User: Which surface of this bacterial dodecin domain-containing protein does my antibody Fv cover?

Target: MSVARVTELTSSSKMSFEDAIENGIKRASETLENIEGAWVQDMKVTCKNGKIDEYRVNLKVTFVLR

Starting Fv: VH: QVHLVQSGAEVKKPGASVKVSCKASGYTFLQSTIHWVRQAPGQRLEWMGWIVPRAGVTRYSQKFQDRVTITRDTSASTAYMELSSLRSEDTAVYYCALIRFNTLIFTLDIWGQGTMVTVSS VL: DIVMTQSPDSLAVSLGERATINCKSSQNLFFEDYEKNYLAWYQQKPGQPPKLLFYWASTRFSGVPDRFSGSGSGTDFTLTISSLQAEDVAVYYCHQRRYSPLTFGGGTKVEIK

Computed backbone of the complex, before any changes:
């Protein structure tokens, strides 16, 4: 029997939403063990001069304790 | 059992437009990026662009920027690629493919069956 | 645009023999921040879509036979089939996703000698 926890984080990328998600997972893995998945809760862009500047995501990251 | 099912083959005249559909099933449509990739007969695969269905945000290859439009219908779990001002060199198989966010692979792992578009006068 | 160059263009190998496919990228695909090479390998048979074999250069996708291996880093990558089987006859493509636009190699057709 195992217990999983969910933590929420935000991350960004100038390249894409996929990269923003990947960055978020990479940073989470530096402090959390056994990451099983991520769920995208929200996606936003910021704009500069009418063009997309950053891709931002809000993630729920699932990881298993013990 | 993730599946991408594309619309059927099309024959078009130069100057016309084509719209190819890509219906997703077996997974959460809003937790993915949908990419469009084409392959002319005997040629390499060529990336056209992507859409993130949740946000409706697209990015296009500069080569296709002026002629391609990628859209989606979230209620139908379907993405669309429309290519306008068709030329004979647009004859190709058009694929949709996806990256699923929750797999942590971040690579195109599921592909549609392909849609042949033939442009001839 | 990142040019992906494969060699050879075609390869004939006897059943049970080793097949070696090379891929060279015009730019470094190793992203230090994530410690990953953004290189994938695909197999494509006539009339079928590409099938993923490897991602991050050397990570085997689920269901890919052990006779396949992916190696390399940076700009030089190799796909190896250690003991060619009849079902391995296909065209193989390398693919990079570190830079937009995403690009594919020209393909290597593998045939039985």
């Amino acid at each position: 029997m195992s217990v999983a926890r969910v933590t929420e984080l935000t991350s960004s990328s100038k390249m894409s939403f996929e990269d923003a998600i990947e960055n978020g997972i990479k940073r989470a893995s530096e402090t959390l063990e056994n990451i099983e998945g991520a769920w995208v809760q929200d996606m936003k862009v910021t704009c500069k001069n009418g063009k997309i500047d950053e891709y931002r995501v809000n993630l729920k990251v699932t990881f298993v304790l013990r | 059992q993730v599946h991408l099912v594309q619309s059927g083959a099309e024959v078009k005249k130069p100057g016309a437009s084509v719209k190819v559909s890509c219906k997703a099933s077996g997974y959460t449509f809003l937790q993915s990026t949908i990419h469009w990739v084409r392959q002319a007969p005997g040629q390499r695969l060529e990336w056209m662009g992507w859409i993130v269905p949740r946000a409706g945000v697209t990015r296009y290859s500069q080569k296709f920027q002026d002629r391609v439009t990628i859209t989606r219908d979230t209620s139908a779990s379907t993405a669309y690629m429309e290519l306008s001002s068709l030329r004979s060199e647009d004859t190709a198989v058009y694929y949709c493919a996806l990256i699923r966010f929750n797999t942590l692979i971040f690579t195109l792992d599921i592909w549609g069956q392909g849609t042949m578009v033939t442009v001839s006068s | 645009d990142i040019v992906m160059t494969q060699s050879p263009d075609s390869l004939a190998v006897s059943l049970g023999e080793r097949a070696t496919i090379n891929c060279k990228s015009s730019q470094n695909l190793f992203f230090e921040d994530y410690e990953k090479n953004y290189l994938a390998w695909y197999q494509q048979k006539p009339g079928q879509p590409p099938k993923l074999l490897f991602y991050w250069a050397s990570t085997r996708f689920s269901g890919v036979p052990d006779r396949f291996s992916g190696s390399g880093s940076g700009t030089d990558f190799t796909l190896t089939i250690s003991s060619l089987q009849a079902e391995d006859v296909a065209v193989y493509y390398c693919h990079q996703r570190r830079y937009s636009p995403l690009t594919f190699g020209g393909g290597t057709k593998v045939e039985i000698k």

Advisor: It covers a helix, the neighboring strands and nearby loops. The target's helix carries acidic E18, D19 and E22 alongside hydrophobic F17, I21 and I25, while the strands contribute W39, V40 and M43. Antibody residues are labelled HC (heavy chain) or LC (light chain), numbered sequentially along each; unlabelled residues are the target's. All structures and binding outcomes here are computed predictions, not assay results.

User: What does LC Y34->E/LC R97->K do?

Advisor: It gives a large predicted loss, so the starting Fv remains the working design. LC Y34, in CDR-L1, hydrogen-bonds to D19 and rests against E22, N23 and K26, while LC R97, in CDR-L3, forms a salt bridge with E22. The variant cannot be placed reliably. Glutamate may be repelled by the acidic helix, though the lysine could also contribute.

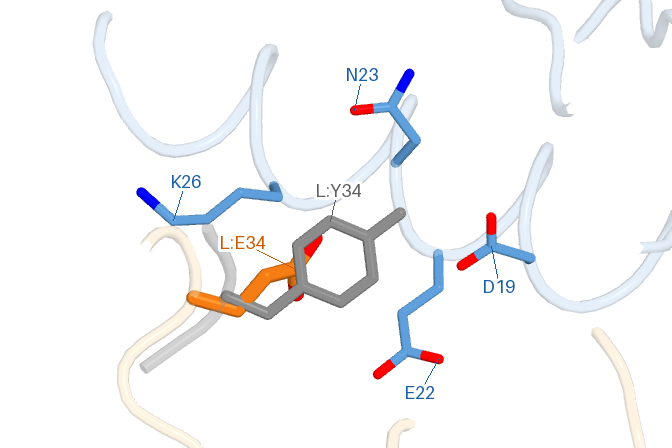
LC Y34->E laid onto the earlier design's pose near D19, E22, N23 and K26, with the old side chain gray, the new one orange and target residues blue. Here and below, any dashes link polar atoms that lie close in one sampled model; the description keeps to bonds found in a majority of the models.

User: And LC D33->E/LC Y34->R?

Advisor: Predicted binding is stronger, and this becomes the working design. LC R34 keeps the tyrosine's hydrogen bond to the D19 backbone, adds salt bridges with D19 and E22, and hydrogen-bonds to N23. HC W50 also gains contact with S16. Position LC 33 only grazes K26 either way, so charge pairing by the arginine is the likelier cause.

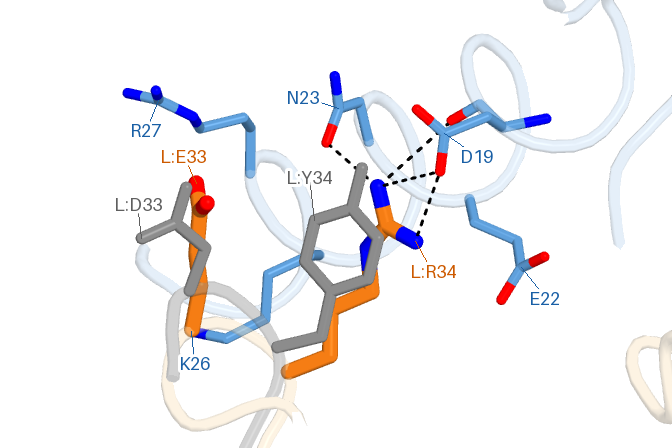
LC D33->E/LC Y34->R with D19, E22, N23 and K26.

User: How about HC T33->S/LC F31->N?

Advisor: The prediction is essentially unchanged, and neither mutation is kept. Serine at HC 33, in CDR-H1, preserves the hydrogen bond to E18 but loses threonine's packing there, suggesting the hydroxyl matters more than the methyl. Neither residue at LC 31 steadily contacts the target.

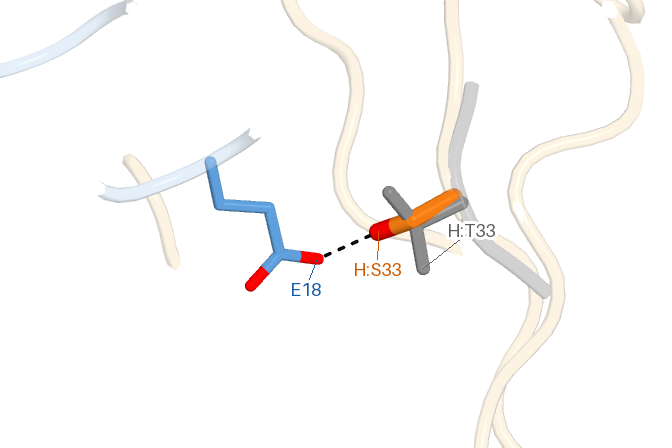
HC T33->S beside E18.

User: What happens with HC I99->V/LC R34->S?

Advisor: The calculation strongly disfavors it. HC V99, in CDR-H3, still lies against E18, as isoleucine does. LC S34, however, merely brushes K26, giving up the bonds to D19, E22 and N23, and HC W50 loses S16. Serine is probably too short, and has no charge to offer the acidic helix.

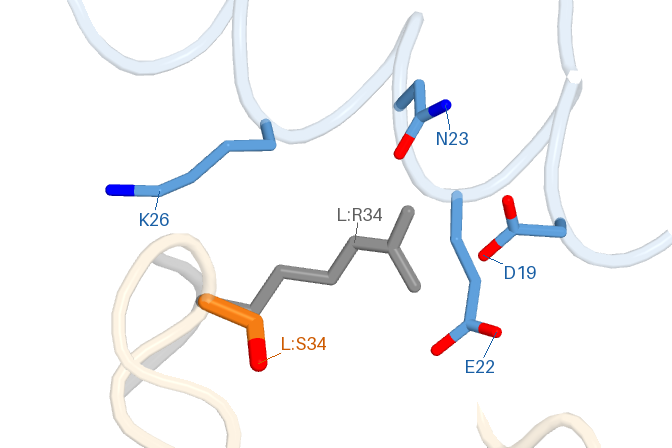
LC R34->S with D19, E22, N23 and K26.

User: What about HC T33->S/HC F106->L/LC K36->R?

Advisor: Predicted binding stays about level, so the working design stands. HC S33 keeps the E18 hydrogen bond, leucine at HC 106 in CDR-H3 covers I21 and E22 as phenylalanine does, and LC 36 has no lasting contact. Changes elsewhere may cancel: HC R59 gains a hydrogen bond to Y55, for example, while LC R34 loses its bond to the D19 backbone.

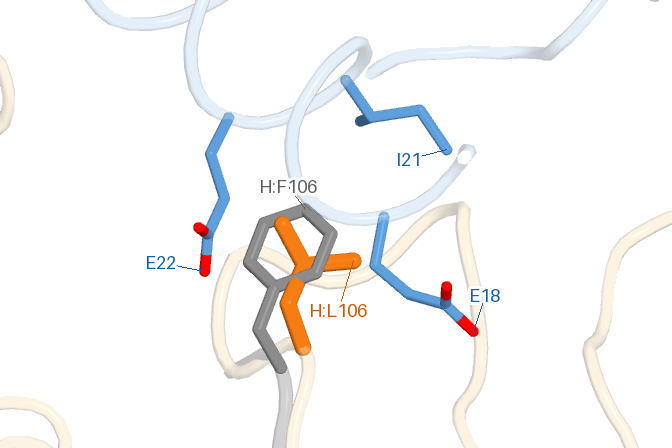
HC F106->L with E18, I21 and E22.

User: How does HC L104->I/HC F106->P fare?

Advisor: It brings a predicted loss. In CDR-H3, HC I104 retains I25 but drops leucine's contact with G37, and HC P106 leaves I21 and hardly reaches E22. LC R34 also loses its N23 hydrogen bond, although LC R97 gains a salt bridge with E18. Reduced coverage of the helix is a plausible cause, and proline may also distort the loop.

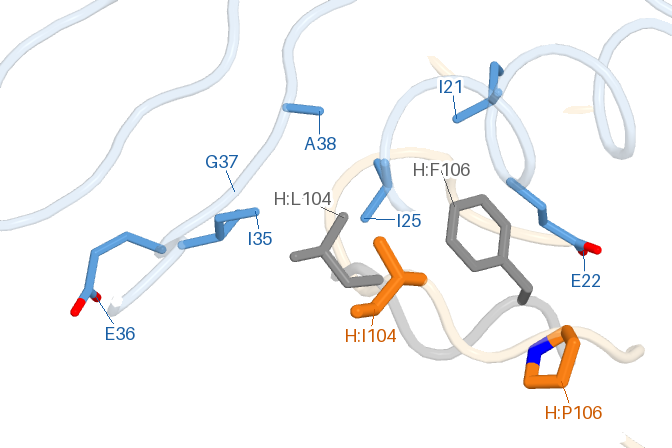
HC L104->I/HC F106->P with I21, E22, I25 and G37.

User: And HC R54->T/HC F101->N?

Advisor: Predicted binding is much weaker, with no dependable binding geometry. In the working design, HC R54 in CDR-H2 hydrogen-bonds to the Q41 backbone and leans on M43. HC F101 in CDR-H3 sits against I21, V40 and M43, a hydrophobic patch that a small polar asparagine should suit poorly. Either mutation could be responsible.

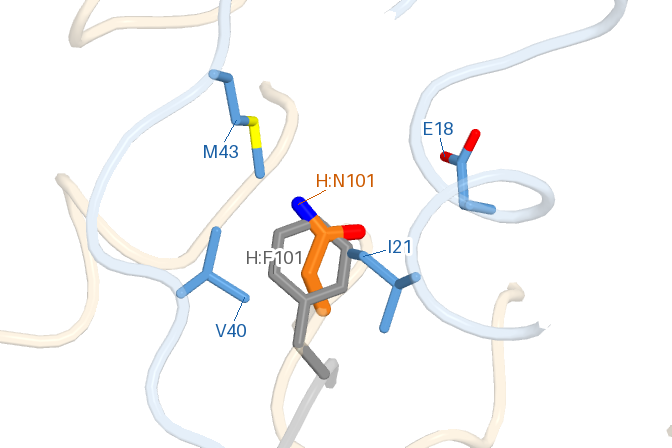
HC F101->N with I21, V40 and M43.

User: What comes of HC L104->I/LC R34->D/LC R97->T?

Advisor: A large predicted loss, and the Fv's position becomes uncertain. The variant removes both arginines that pair with D19 or E22, and puts a negative charge in place of one, which probably repels the helix. Isoleucine also reshapes the side chain that meets I25 and G37, so the effects cannot be separated.

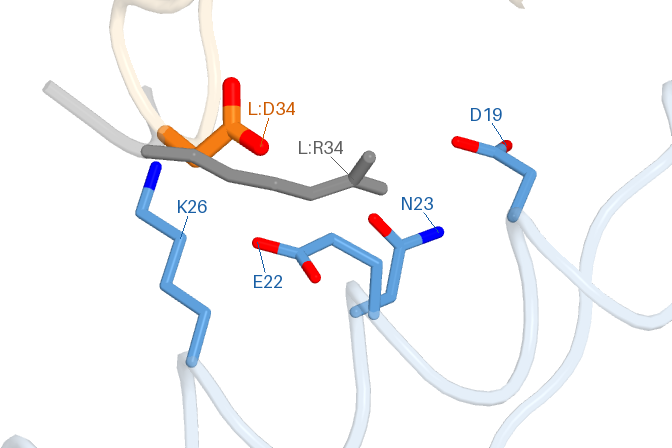
LC R34->D with D19, E22, N23 and K26.

User: How about HC F101->A/LC R97->A?

Advisor: This is heavily disfavored by the calculation, which finds no trustworthy arrangement. The alanines remove the ring covering I21, V40 and M43 and the charge paired with E22. A methyl group can replace neither, but their individual costs are unknown.

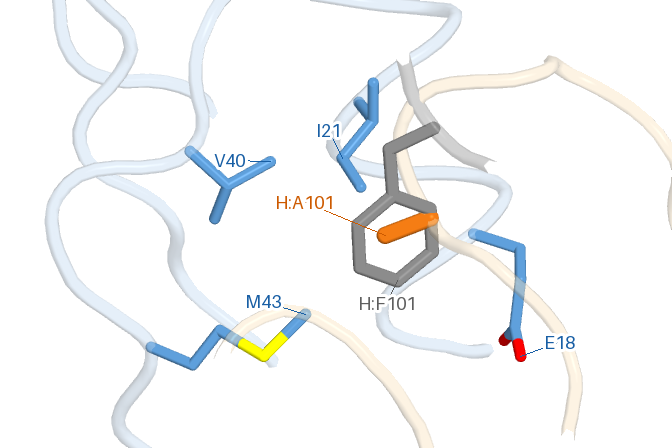
HC F101->A with I21, V40 and M43.

User: What does HC V52->I/HC N102->S do?

Advisor: Predicted binding is far weaker, and the complex is not modelled with confidence. HC V52, in CDR-H2, nestles against F17 and M43, while HC N102, in CDR-H3, only skims A38. Isoleucine might crowd a snug site, or the asparagine might support its loop; the contacts do not settle it.

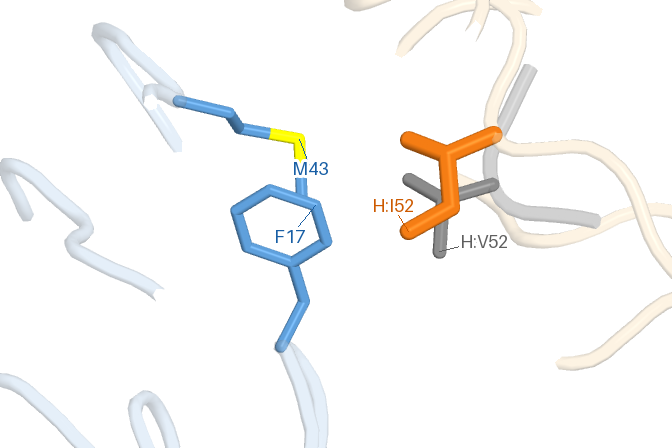
HC V52->I with F17 and M43.

User: And HC T28->E/HC I99->V?

Advisor: This is a predicted gain and becomes the working design. HC E28, in CDR-H1, rests on W39 as threonine does, and HC V99 stays against E18, so the contacts leave the gain unexplained. Valine's acceptance here does point to LC R34->S as the main problem in their earlier pairing.

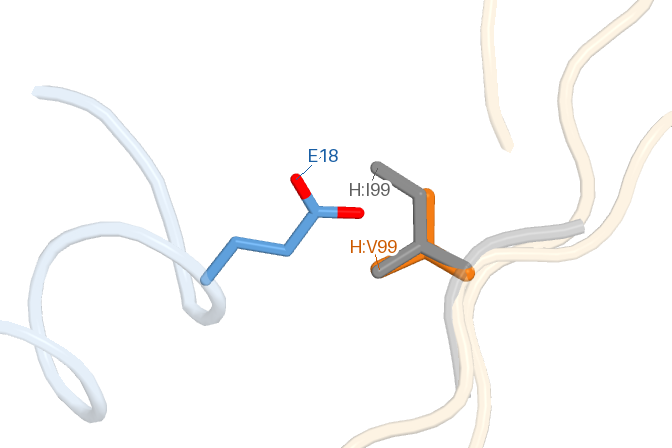
HC I99->V beside E18.

User: What about HC T33->S/HC D109->G?

Advisor: The calculation shows no real preference, and the mutations are not carried forward. HC S33 keeps both the hydrogen bond and the packing with E18. Position HC 109, in CDR-H3, makes no steady target contact with either residue.

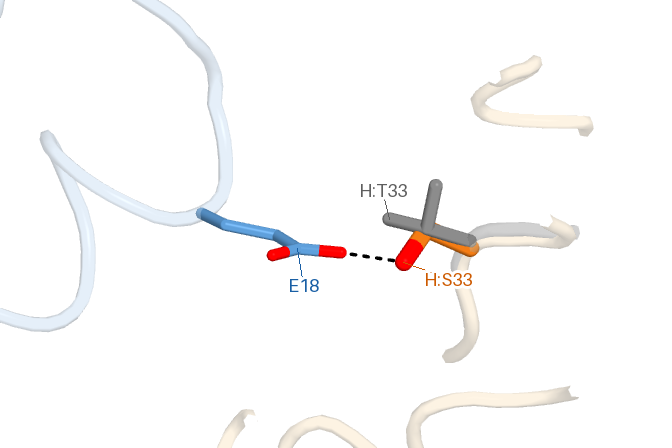
HC T33->S next to E18.

User: What happens with HC V57->G/LC R34->Y?

Advisor: There is a large predicted loss, with no reliable placement. Glycine removes the CDR-H2 side chain touching F17, and tyrosine gives up the salt bridges with D19 and E22. Since the starting Fv is modelled in place with that tyrosine, the glycine or the combination probably contributes.

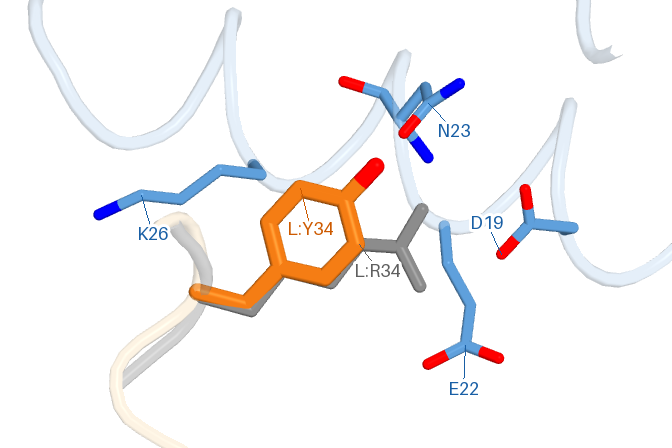
LC R34->Y laid onto the earlier design's pose near D19, E22, N23 and K26.

User: How does HC L104->T/LC Y38->L fare?

Advisor: It is disfavored by the calculation. Leucine at HC 104 reaches I25 and G37, whereas the shorter, more polar threonine just grazes E22 and I25. In CDR-L1, LC Y38 hydrogen-bonds to E22 and presses against it, but LC L38 has no hydroxyl and makes no lasting contact. Both changes plausibly loosen the hold on the helix.

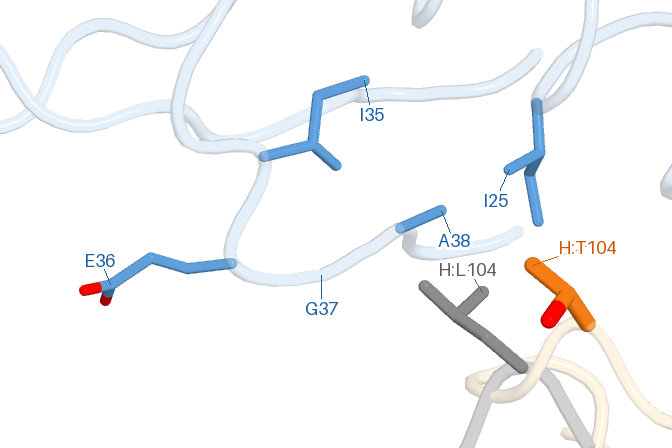
HC L104->T with I25, I35 and G37.

User: And HC Q31->L/LC E33->Y?

Advisor: Predicted binding is weaker. HC Q31, in CDR-H1, lies against W39 and V40 and hydrogen-bonds to the V40 backbone; leucine, with no polar tip, scarcely reaches V40. LC Y33 rests on K26, replacing a backbone hydrogen bond that LC E33 makes in the current working design. HC E28 also loses W39 and HC A55 loses M43, suggesting a slacker grip on the strands.

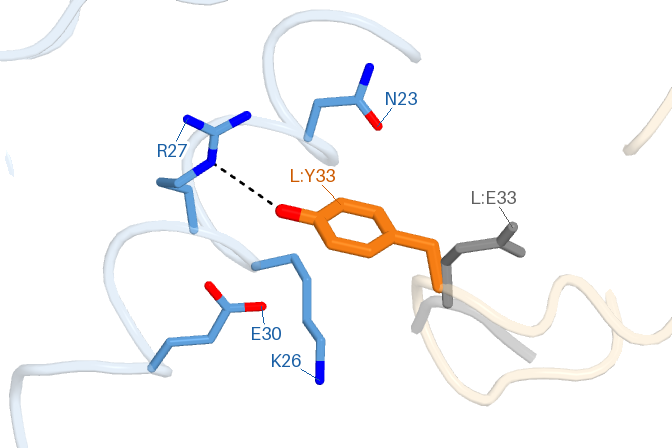
LC E33->Y with N23, K26, R27 and E30.

User: What comes of HC V57->Y/HC F101->Y?

Advisor: No appreciable predicted change, so the working design stays. HC Y57 keeps F17 and extends to V45, while HC W50 gains F17 and HC A55 loses it. HC Y101 covers I21, V40 and M43 as phenylalanine does. Both sites seem to have room for tyrosine, without evident benefit.

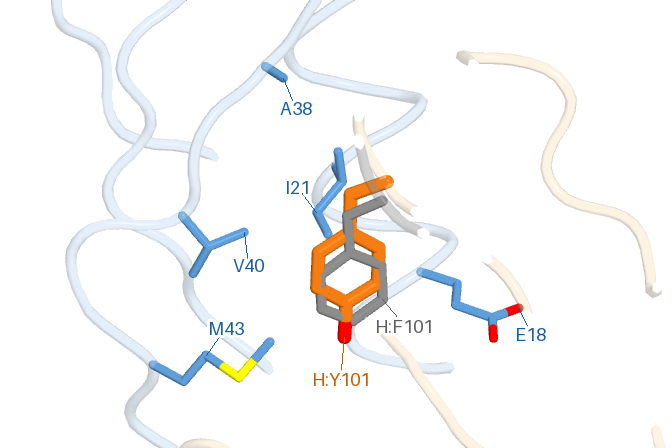
HC F101->Y with I21, V40 and M43.

User: How about HC T33->S/HC F106->L/LC E33->D?

Advisor: The calculation favors it, making it the working design. HC S33 preserves the E18 contacts, HC L106 still covers I21 and E22, and LC D33 only brushes K26, losing the backbone hydrogen bond. These contacts do not explain the gain. The same HC mutations are neutral alongside LC K36->R in an earlier design, so context may matter.

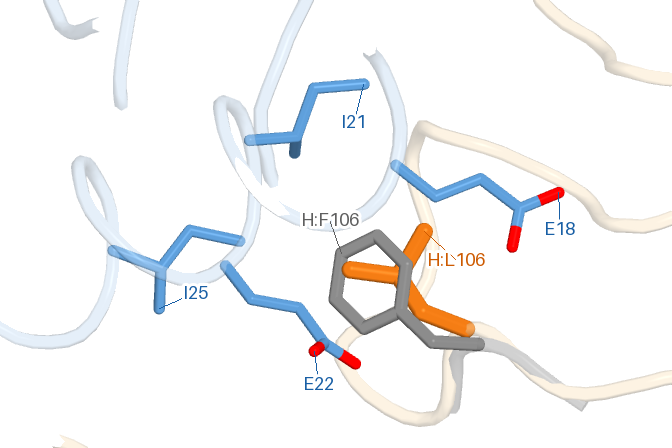
HC F106->L with E18, I21, E22 and I25.

User: Which design is best overall?

Advisor: That latest one, with a confidently modelled interface and much stronger predicted binding than the start. It carries HC T28->E/HC T33->S/HC I99->V/HC F106->L/LC Y34->R, with LC 33 back to aspartate.

Final Fv: VH: QVHLVQSGAEVKKPGASVKVSCKASGYEFLQSSIHWVRQAPGQRLEWMGWIVPRAGVTRYSQKFQDRVTITRDTSASTAYMELSSLRSEDTAVYYCALVRFNTLILTLDIWGQGTMVTVSS VL: DIVMTQSPDSLAVSLGERATINCKSSQNLFFEDREKNYLAWYQQKPGQPPKLLFYWASTRFSGVPDRFSGSGSGTDFTLTISSLQAEDVAVYYCHQRRYSPLTFGGGTKVEIK

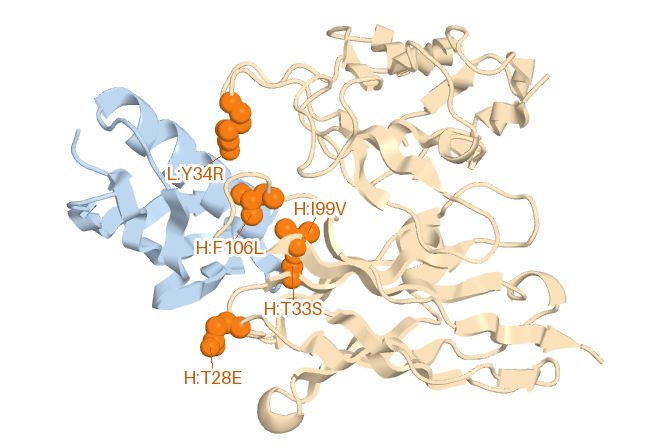
The whole final complex, with the target pale blue, the Fv pale orange and side chains that differ from the start as orange spheres.

User: So what does this target want from a binder?

Advisor: The predictions favor positive charges and hydrogen-bond donors facing the acidic helix: LC R34 at D19, LC R97 and LC Y38 at E22, and HC H35 with serine or threonine at HC 33 by E18.

They also favor hydrophobic cover nearby: an aromatic ring at HC 101 over I21, V40 and M43, leucine at HC 104 on I25, leucine or phenylalanine at HC 106 on I21, and HC V52 with valine or tyrosine at HC 57 on F17. Along the strands, the favored designs keep the hydrogen bonds from HC Q31 and HC R54 to the target's backbone.

Disfavored variants have acidic residues or serine at LC 34, replace LC R97, LC Y38 or HC Q31, shrink HC 57, HC 101 or HC 104, enlarge HC 52, or put proline at HC 106. Because every variant combines mutations, these single-position preferences remain inferences.